# Shaping a minibinder against an amino acid kinase domain

The starting design is a helical minibinder of 91 residues that lays its third and fourth helices against a mostly helical surface of its target, an aspartate/glutamate/uridylate kinase domain-containing protein.

Target sequence: MSREIVQGFKDIKIDLVIKFGGSIVNDTEKTCALLKIINEATKNGKHILVIPGGGPPDKAIEKIYAKREFTMATAHEACALAQDQIGLILADPNYSEISIACRNIKDVRVAIQNRRTPILLPSQTLMSLDPVEYSWDITSDAIAGWVAWQIGVSKLIVLTDVDGIYAKDVSGNLLEDKLIEKILASEVVKLGHTSIDVCLAEWIKHGYINECVIVNGNYPERLDNILHEKTALSTHIYYSKSQFLAL

Starting design: MEELREQFRELLEELRDTNPGVYERAEEMYRLYFEAGDVDLGAFFELRRAAWRELRRSVDDPEEYREQSQIAFALFEIIFEFRRRLREARQ

Backbone model:
Amino acid sequence: MSREIVQGFKDIKIDLVIKFGGSIVNDTEKTCALLKIINEATKNGKHILVIPGGGPPDKAIEKIYAKREFTMATAHEACALAQDQIGLILADPNYSEISIACRNIKDVRVAIQNRRTPILLPSQTLMSLDPVEYSWDITSDAIAGWVAWQIGVSKLIVLTDVDGIYAKDVSGNLLEDKLIEKILASEVVKLGHTSIDVCLAEWIKHGYINECVIVNGNYPERLDNILHEKTALSTHIYYSKSQFLAL
Amino acid sequence: MEELREQFRELLEELRDTNPGVYERAEEMYRLYFEAGDVDLGAFFELRRAAWRELRRSVDDPEEYREQSQIAFALFEIIFEFRRRLREARQ
């Protein structure tokens, strides 16, 4: 088991990690359209790993925890399991004929070998991973980034419910008509609170992942265009070693 | 259960020379989890957090950090599985 876990990271071939925003699951038609696009890419030979976000179940737990009636440790585990619930839904045969729920990296490797689309149930990963700076700040974005980095995938797509990252004025207010099309990860970190998790932005800044694309999952054609290397309304976050010299 | 203990010990030895600080924390986890039995959820998170903090602090090279992260991840998956089995057995 232990050697298989480590060997799984070395032997697995994944072209792309897609973090599937949990809130999108509220819309079954858009969920189905997105999974169809992903599964067609899988059928065409692209090795795609899907990692779900927490969505409505996670939000419900956060709301209960706001009352502080149970421990943070319990809330953390409950939220991890909520993300698994979203993953199980995404893997349902009625949504997707070739997607399959995977509990760990070994399952992901088997699914790729069988030409299926693995949906990672992130609870074991979440419970095993802690970015240490912010015990409550670990998100599905951070998990998707960590897994992508560990399996040697240089590109991550984040399906979310916003178009991307917006520019901010000098007071820190969003300029809702100024979507950033392309931005260095070091600049994302300077922006502070954005539509992506700060931990993920820090990892891209340090070169652990080369690029991340934020795209609105409510417009499935945008994902389809990105997978075919066509233009789509989105934000591209990238690493450049020269960013520390040129900026 | 003996299988999980052996797997943990094998991975632990990979850290002995490469990251003594993470090794020490993982050895403490071994004693608490496999010798003392069940560890509450808060203690699990504190030990995990301390180990990841030490790993991030002690390794600058991205590829070395990636490799040691895989070992640390495997150790914590074993602990999580062990804790899960103990919880189920007590129900």
């Amino acid at each position: 088991m232990s050697r298989e876990i480590v060997q799984g990271f070395k032997d697995i071939k994944i072209d792309l990690v897609i973090k599937f925003g949990g809130s999108i699951v509220n819309d079954t038609e858009k969920t189905c359209a997105l999974l169809k696009i992903i599964n067609e890419a899988t059928k065409n030979g692209k090795h795609i790993l899907v990692i779900p976000g927490g969505g409505p179940p996670d939000k419900a737990i956060e709301k209960i925890y706001a009352k502080r009636e149970f421990t943070m440790a319990t809330a953390h585990e409950a939220c991890a399991l909520a993300q698994d619930q979203i993953g199980l839904i995404l893997a349902d045969p009625n949504y997707s004929e070739i997607s399959i729920a995977c509990r760990n990296i070994k399952d992901v490797r088997v699914a790729i070998q069988n030409r299926r689309t693995p949906i990672l149930l992130p609870s074991q990963t979440l419970m095993s991973l802690d970015p240490v700076e912010y015990s409550w700040d670990i998100t599905s974005d951070a998990i998707a980034g960590w897994v992508a980095w560990q399996i040697g995938v240089s590109k991550l797509i984040v399906l979310t419910d916003v178009d991307g990252i917006y520019a901010k004025d000098v007071s820190g207010n969003l300029l809702e008509d100024k979507l950033i099309e392309k931005i260095l990860a070091s600049e994302v970190v300077k922006l502070g609170h954005t539509s992506i998790d700060v931990c993920l932005a820090e990892w891209i800044k340090h070169g652990y992942i080369n690029e991340c694309v934020i795209v609105n999952g409510n417009y499935p054609e945008r994902l389809d265009n990105i997978l075919h290397e066509k233009t789509a309304l989105s934000t591209h976050i990238y690493y450049s070693k020269s960013q520390f010299l040129a900026l | 259960m003996e299988e999980l203990r052996e797997q943990f010990r094998e991975l632990l030895e990979e850290l002995r020379d490469t990251n003594p600080g993470v090794y020490e924390r993982a050895e403490e986890m071994y004693r608490l989890y496999f010798e003392a039995g069940d560890v509450d959820l808060g203690a699990f998170f504190e030990l995990r957090r301390a180990a990841w903090r030490e790993l991030r602090r002690s390794v600058d090279d991205p590829e070395e950090y990636r490799e040691q992260s895989q070992i640390a991840f495997a150790l914590f998956e074993i602990i999580f599985e062990f804790r899960r089995r103990l919880r189920e057995a007590r129900q």

From helix 3, the binder's F45 rests against target A73, H76 and M127, while its R48 and W52 hydrogen bond to the target backbone between L126 and S128. From helix 4, the binder's F73, F76 and F80 cover a patch that includes target F9, M127 and S128, and its Y65, R66 and Q70 gather around target W149 and Q150. Salt bridges join binder R56 to target E133 and binder R83 to target E77.

All structures and changes in binding described here are computer predictions, not laboratory observations. Each candidate makes its replacements in the best design so far and is compared with it.

## 1. What happens with A to L at position 74 and F to H at position 76?

The pair is predicted to be deleterious. Both positions are on helix 4, where A74 only grazes target V6 and F76 lies against target S128. The candidate cannot be placed reliably, so its new contacts are unknown. Leucine may crowd a tight spot, or histidine may be too polar to stand in for phenylalanine. Neither is kept.

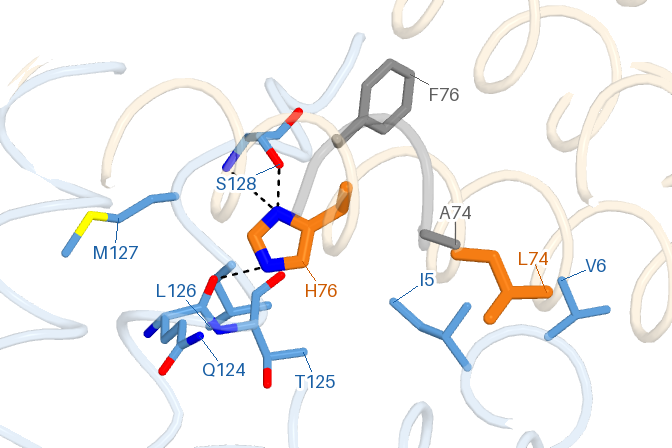
The replacements at positions 74 and 76 near target V6 and S128, with old side chains in gray, new ones in orange and target residues in blue. These views use one predicted model apiece and draw its polar contacts as dashes; a bond that most other predictions lack is treated as absent in the text.

## 2. How about L to F at position 41 and R to Q at position 49?

This candidate is also predicted to be deleterious and is set aside. On helix 3, L41 makes light contact with target A73 and E77, and R49 with target D130 and S135. No dependable binding arrangement emerges for the candidate. Extra bulk at 41 could be the trouble, as could losing a positive charge near the target's aspartate.

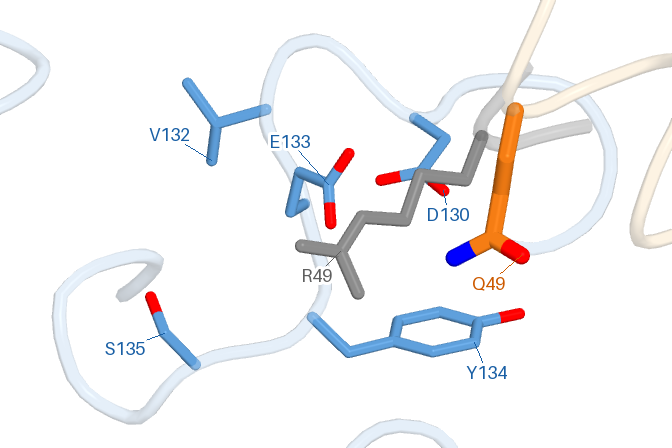
R to Q at position 49, beside the target stretch from D130 to S135.

## 3. What does A to W at position 74 do?

The predicted effect is deleterious, and alanine stays. Tryptophan puts the largest side chain where a methyl group just reaches target V6, and the modelled complex becomes uncertain. Together with the earlier leucine, this suggests that helix 4 has little room for a large residue here.

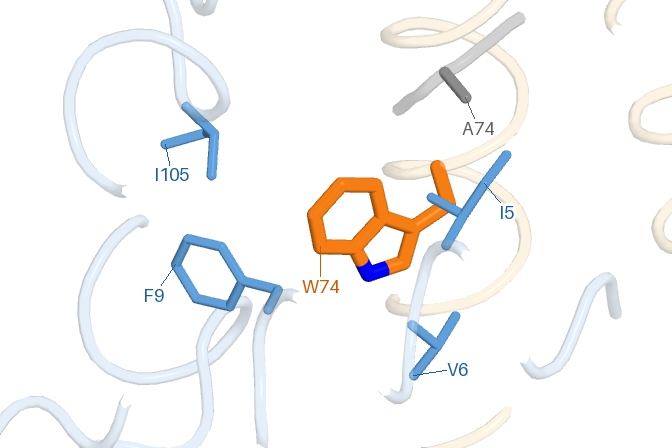
A to W at position 74, with target I5, V6, F9 and I105.

## 4. And S to D at position 69?

Aspartate is predicted to be deleterious, so serine remains. S69, on helix 4, sits at the edge of contact with target W146, W149 and Q150. The candidate yields no trustworthy structure, but a charge may be costly here, since a carboxylate beside these tryptophans would give up water without an obvious positive partner.

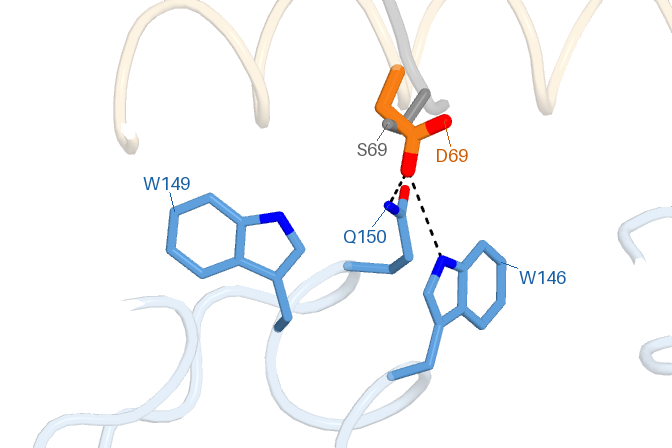
S to D at position 69, next to target W146, W149 and Q150.

## 5. What follows from Q to E at position 7 and P to R at position 62?

Together they are predicted to be beneficial, and both are carried forward. On helix 1, Q7 has no lasting contact with the target, whereas E7 hydrogen bonds to the backbone of target M1. On helix 4, P62 leans on target Y208. R62 keeps that contact and adds a hydrogen bond to the backbone of target G207.

Elsewhere, binder E14 forms a salt bridge with target R3, binder L41 settles against target E77, and binder S69 hydrogen bonds to target Q150. The gain plausibly comes from extending the interface at its edges, though it cannot be assigned to either replacement.

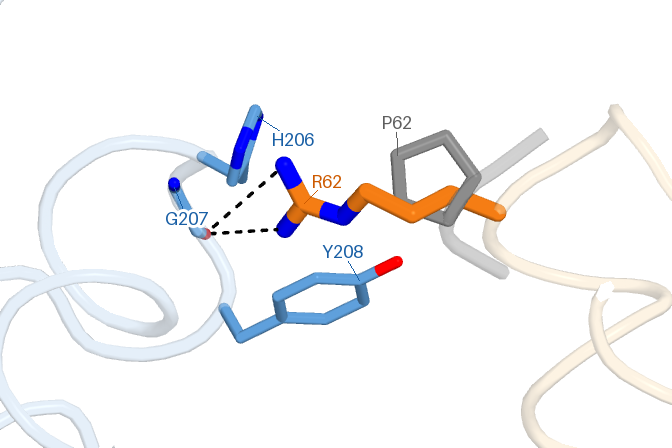
P to R at position 62, alongside target H206, G207 and Y208.

## 6. What about S to G at position 69 and F to L at position 73?

In this design, the combination is predicted to be deleterious and is not kept. Glycine gives up serine's hydrogen bond to target Q150. F73, in the middle of helix 4, reaches target I5, F9, T125, S128, L129 and W146, and of these the leucine retains only F9 and S128.

Binder L11 picks up target S2, and binder Q70 switches its hydrogen bond from the side chain of target Q150 to its backbone. In these surroundings, the smaller residues appear to surrender more contact than the binder recovers.

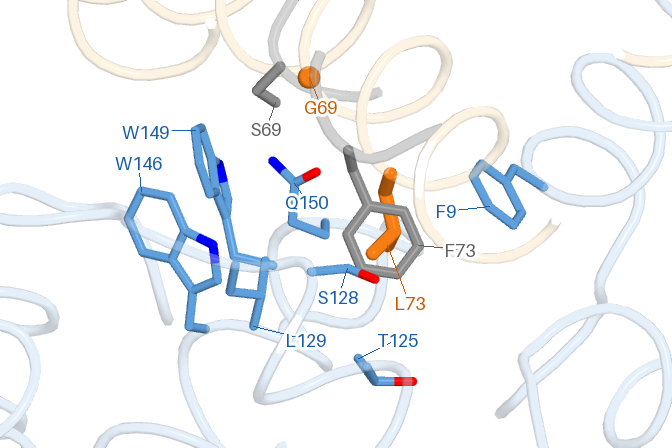
The replacements at positions 69 and 73, among target residues including F9, S128, W146 and Q150.

## 7. How do L to R at position 32 and Q to L at position 70 fare?

The prediction for this pair is beneficial, and it becomes the best design so far. Position 32, on helix 2, makes no steady contact with the target as either residue. On helix 4, L70 touches target V6, F9 and Q150 just as Q70 does, without the hydrogen bond to Q150.

The backbone of binder R66 now bonds to target Q150, and binder E67 forms a salt bridge with target K10. Binder S69 loses its hydrogen bond and binder R83 its salt bridge. A nonpolar side chain probably suits the target's valine and phenylalanine better than an amide, although a contribution from R32 cannot be excluded.

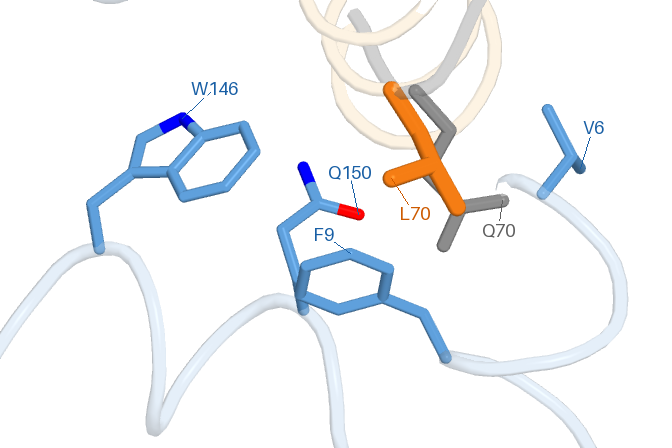
Q to L at position 70, with target V6, F9, W146 and Q150.

## 8. What is the effect of F to L at position 45?

This single replacement is predicted to be beneficial, and it is kept. From helix 3, leucine meets the same target residues as phenylalanine: A73, H76 and M127. The contacts therefore do not explain the gain. A smaller, more flexible side chain may simply fit this surface more comfortably.

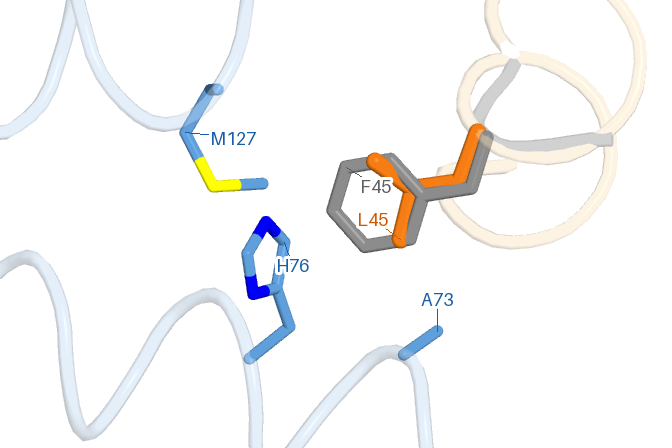
F to L at position 45, facing target A73, H76 and M127.

## 9. What comes of V to A at position 59 and F to Y at position 80?

The candidate is predicted to be strongly deleterious and is dropped. Position 59 lies in a loop and has no persistent target contact before or after. On helix 4, F80 rests on target M127, and Y80 touches both M127 and Q124. Meanwhile, a salt bridge from binder R53 to target E133 disappears, as does the contact between binder F73 and target I5. The added hydroxyl may be hard to accommodate, but this pair alone cannot show that.

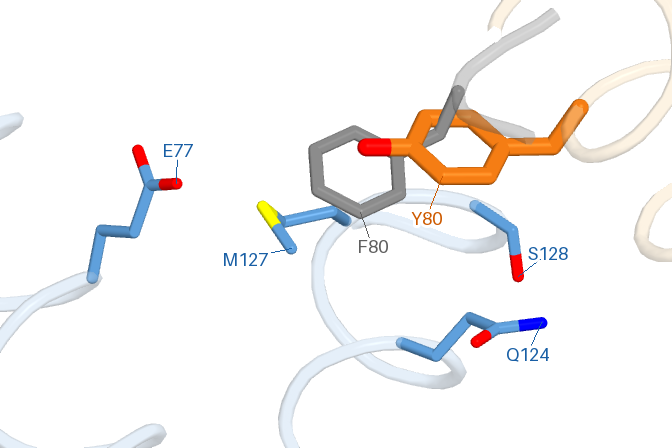
F to Y at position 80, with target E77, Q124, M127 and S128.

## 10. What about Y to F at position 65 with F to Y at position 80?

Again the predicted effect is strongly deleterious, and neither is kept. On helix 4, F65 preserves the tyrosine's contact with target W149 and adds Q150. Y80 leaves target M127 for Q124, and the binder shifts on the target.

New contacts appear, including a salt bridge from binder E7 to target K106, but binder E10, E14 and L41 lose touch with target S2, R3 and A73, respectively. Suspicion falls on Y80, which this candidate shares with the previous one.

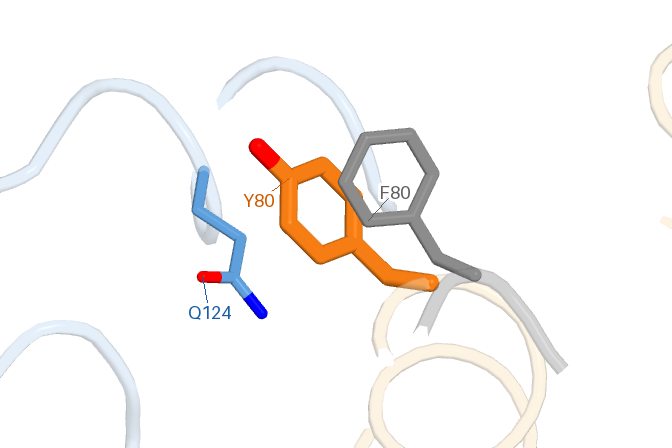
F to Y at position 80 near target Q124, with the old binder laid onto the new pose.

## 11. What does F to Y at position 80 do alone?

By itself it is predicted to be strongly deleterious, so F80 stays. The ring still touches target M127, but the binder shifts. Its L41 loses target A73 and E77, and its E14 trades target R3 for V6. A few other contacts form, such as binder W52 with target W146.

This replacement is enough to produce a large predicted loss without either earlier partner. Because tyrosine differs only by a hydroxyl, the likely reading is that the site has no room or good partner for that group.

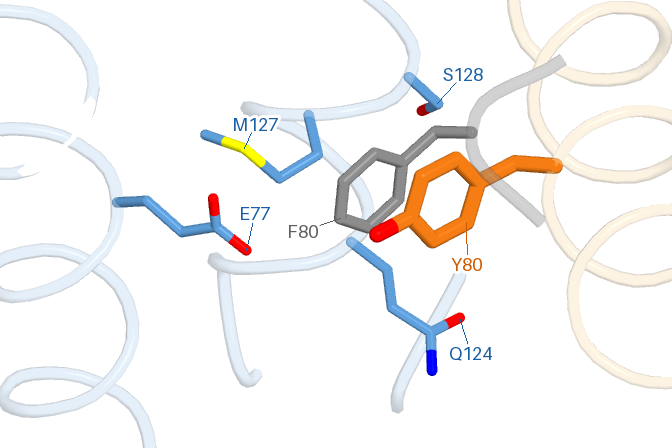
F to Y at position 80 as the sole replacement, amid target E77, Q124, M127 and S128.

## 12. How does the binder take L to Y at position 45 and L to A at position 70?

These replacements are predicted to be strongly deleterious, and both leucines remain. L45 sits against target A73, H76 and M127, while L70 covers target V6, F9, K10 and Q150. No reliable complex is obtained. Tyrosine may overfill a site where leucine already outperforms phenylalanine, and alanine may leave a hydrophobic patch uncovered. Their shares cannot be separated.

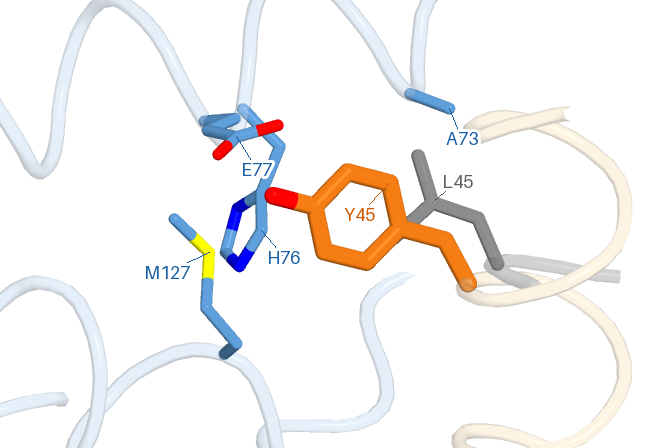
L to Y at position 45, with target A73, H76, E77 and M127.

## 13. What happens with I to M at position 71 and F to S at position 76?

A strongly deleterious effect is predicted, and the candidate is discarded. On helix 4, I71 brushes target V6 and F76 lies over target S128. The candidate's placement is too uncertain to read contacts from. Both candidates that make position 76 more polar fare worse, hinting that the phenyl ring matters, though each also carries another replacement.

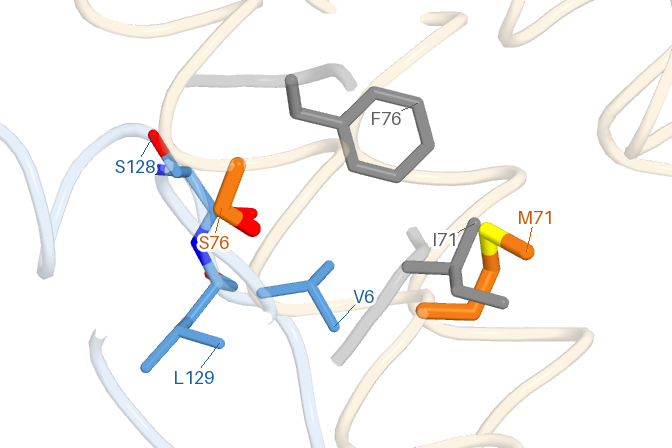
The replacements at positions 71 and 76 near target V6, S128 and L129, with the candidate laid onto the earlier design's pose.

## 14. And E to L at position 67 with L to K at position 70?

This pair is predicted to be strongly deleterious and goes no further. On helix 4, E67 forms salt bridges with target R3 and K10, which leucine cannot make. Lysine at 70 would bring a positive charge onto target V6 and F9, close to K10. Either mismatch could be responsible, but there is no dependable structure to check.

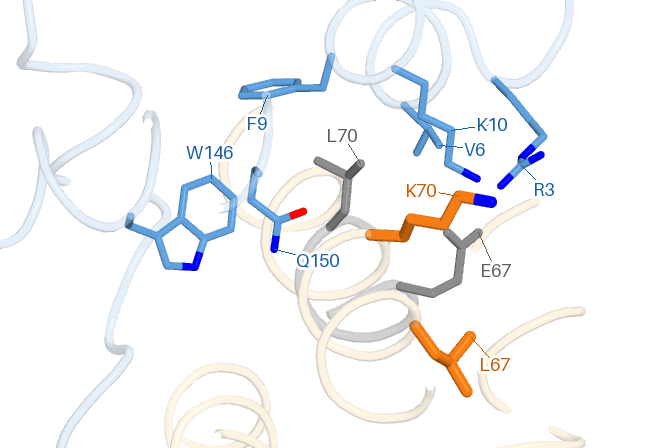
The replacements at positions 67 and 70 near target R3, V6, F9 and K10, with the candidate laid onto the earlier design's pose.

## 15. What do S to G at position 69 and F to L at position 73 do now?

This time they are predicted to be beneficial, and both are kept. S69 no longer has a hydrogen bond to target Q150 to lose, so glycine sacrifices only light contacts. L73 gives up target I5, F9 and W146, but holds T125, S128 and L129 and gains I105.

Binder E7 forms a salt bridge with target K106, binder R56 forms one with target D130, and binder F44 meets target M127. Binder E10, L45 and R49 lose contact with target S2, H76 and D130, respectively.

These are the replacements of candidate 6, now made in a binder carrying R32, L45 and L70. Perhaps L70 covers target F9 well enough to let position 73 settle elsewhere. Whatever the cause, their predicted value depends on the rest of the design.

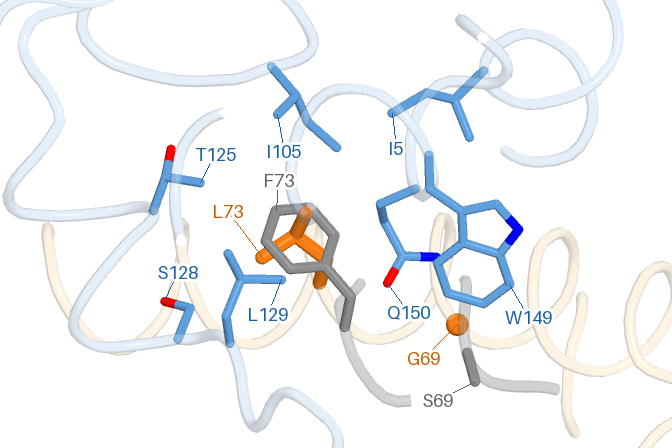
The replacements at positions 69 and 73, among target residues including I105, T125, S128, L129 and Q150.

## The resulting design

Candidate 15 is the best overall, with a confidently modelled interface and far better predicted binding than the start. It carries E7, R32, L45, R62, G69, L70 and L73.

Final design: MEELREEFRELLEELRDTNPGVYERAEEMYRRYFEAGDVDLGAFLELRRAAWRELRRSVDDREEYREQGLIALALFEIIFEFRRRLREARQ

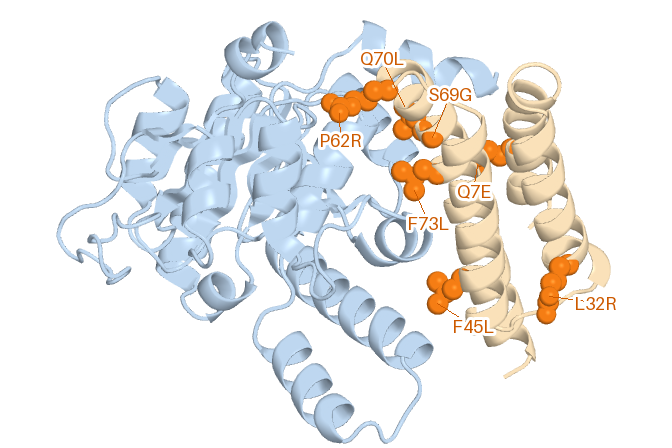
The whole final complex, with the target in pale blue, the binder in pale orange and side chains that differ from the start as orange spheres.

## What this target wants from a binder

The predictions favor a nonpolar center with carefully sized side chains. Binder L70 covers target I5, V6, F9 and I105, with binder L73 beside it on target I105, T125, S128 and L129. Leucine is preferred to phenylalanine at binder position 45, against target A73 and M127. Phenylalanine is favored at 80, over target M127, and more tentatively at 76, over target S128.

Around that center, the modelled interface uses polar and charged partners. Binder R48, W52, R62 and R66 hydrogen bond to the target backbone, and binder E77 bonds to target I105 and T125. Binder E7 and E67 pair with target K106 and K10, while binder R56 and R83 pair with target D130 and E77.

The clearest things to avoid, each predicted to be deleterious alone, are tyrosine at binder position 80, tryptophan at 74 and aspartate at 69. Paired replacements also caution against tyrosine at 45, polar residues at 76, alanine or lysine at 70, and removing the charge at 67. Glycine at 69 with leucine at 73 is favored only in the design that already has R32, L45 and L70, so a rejected combination can deserve another try once its surroundings change.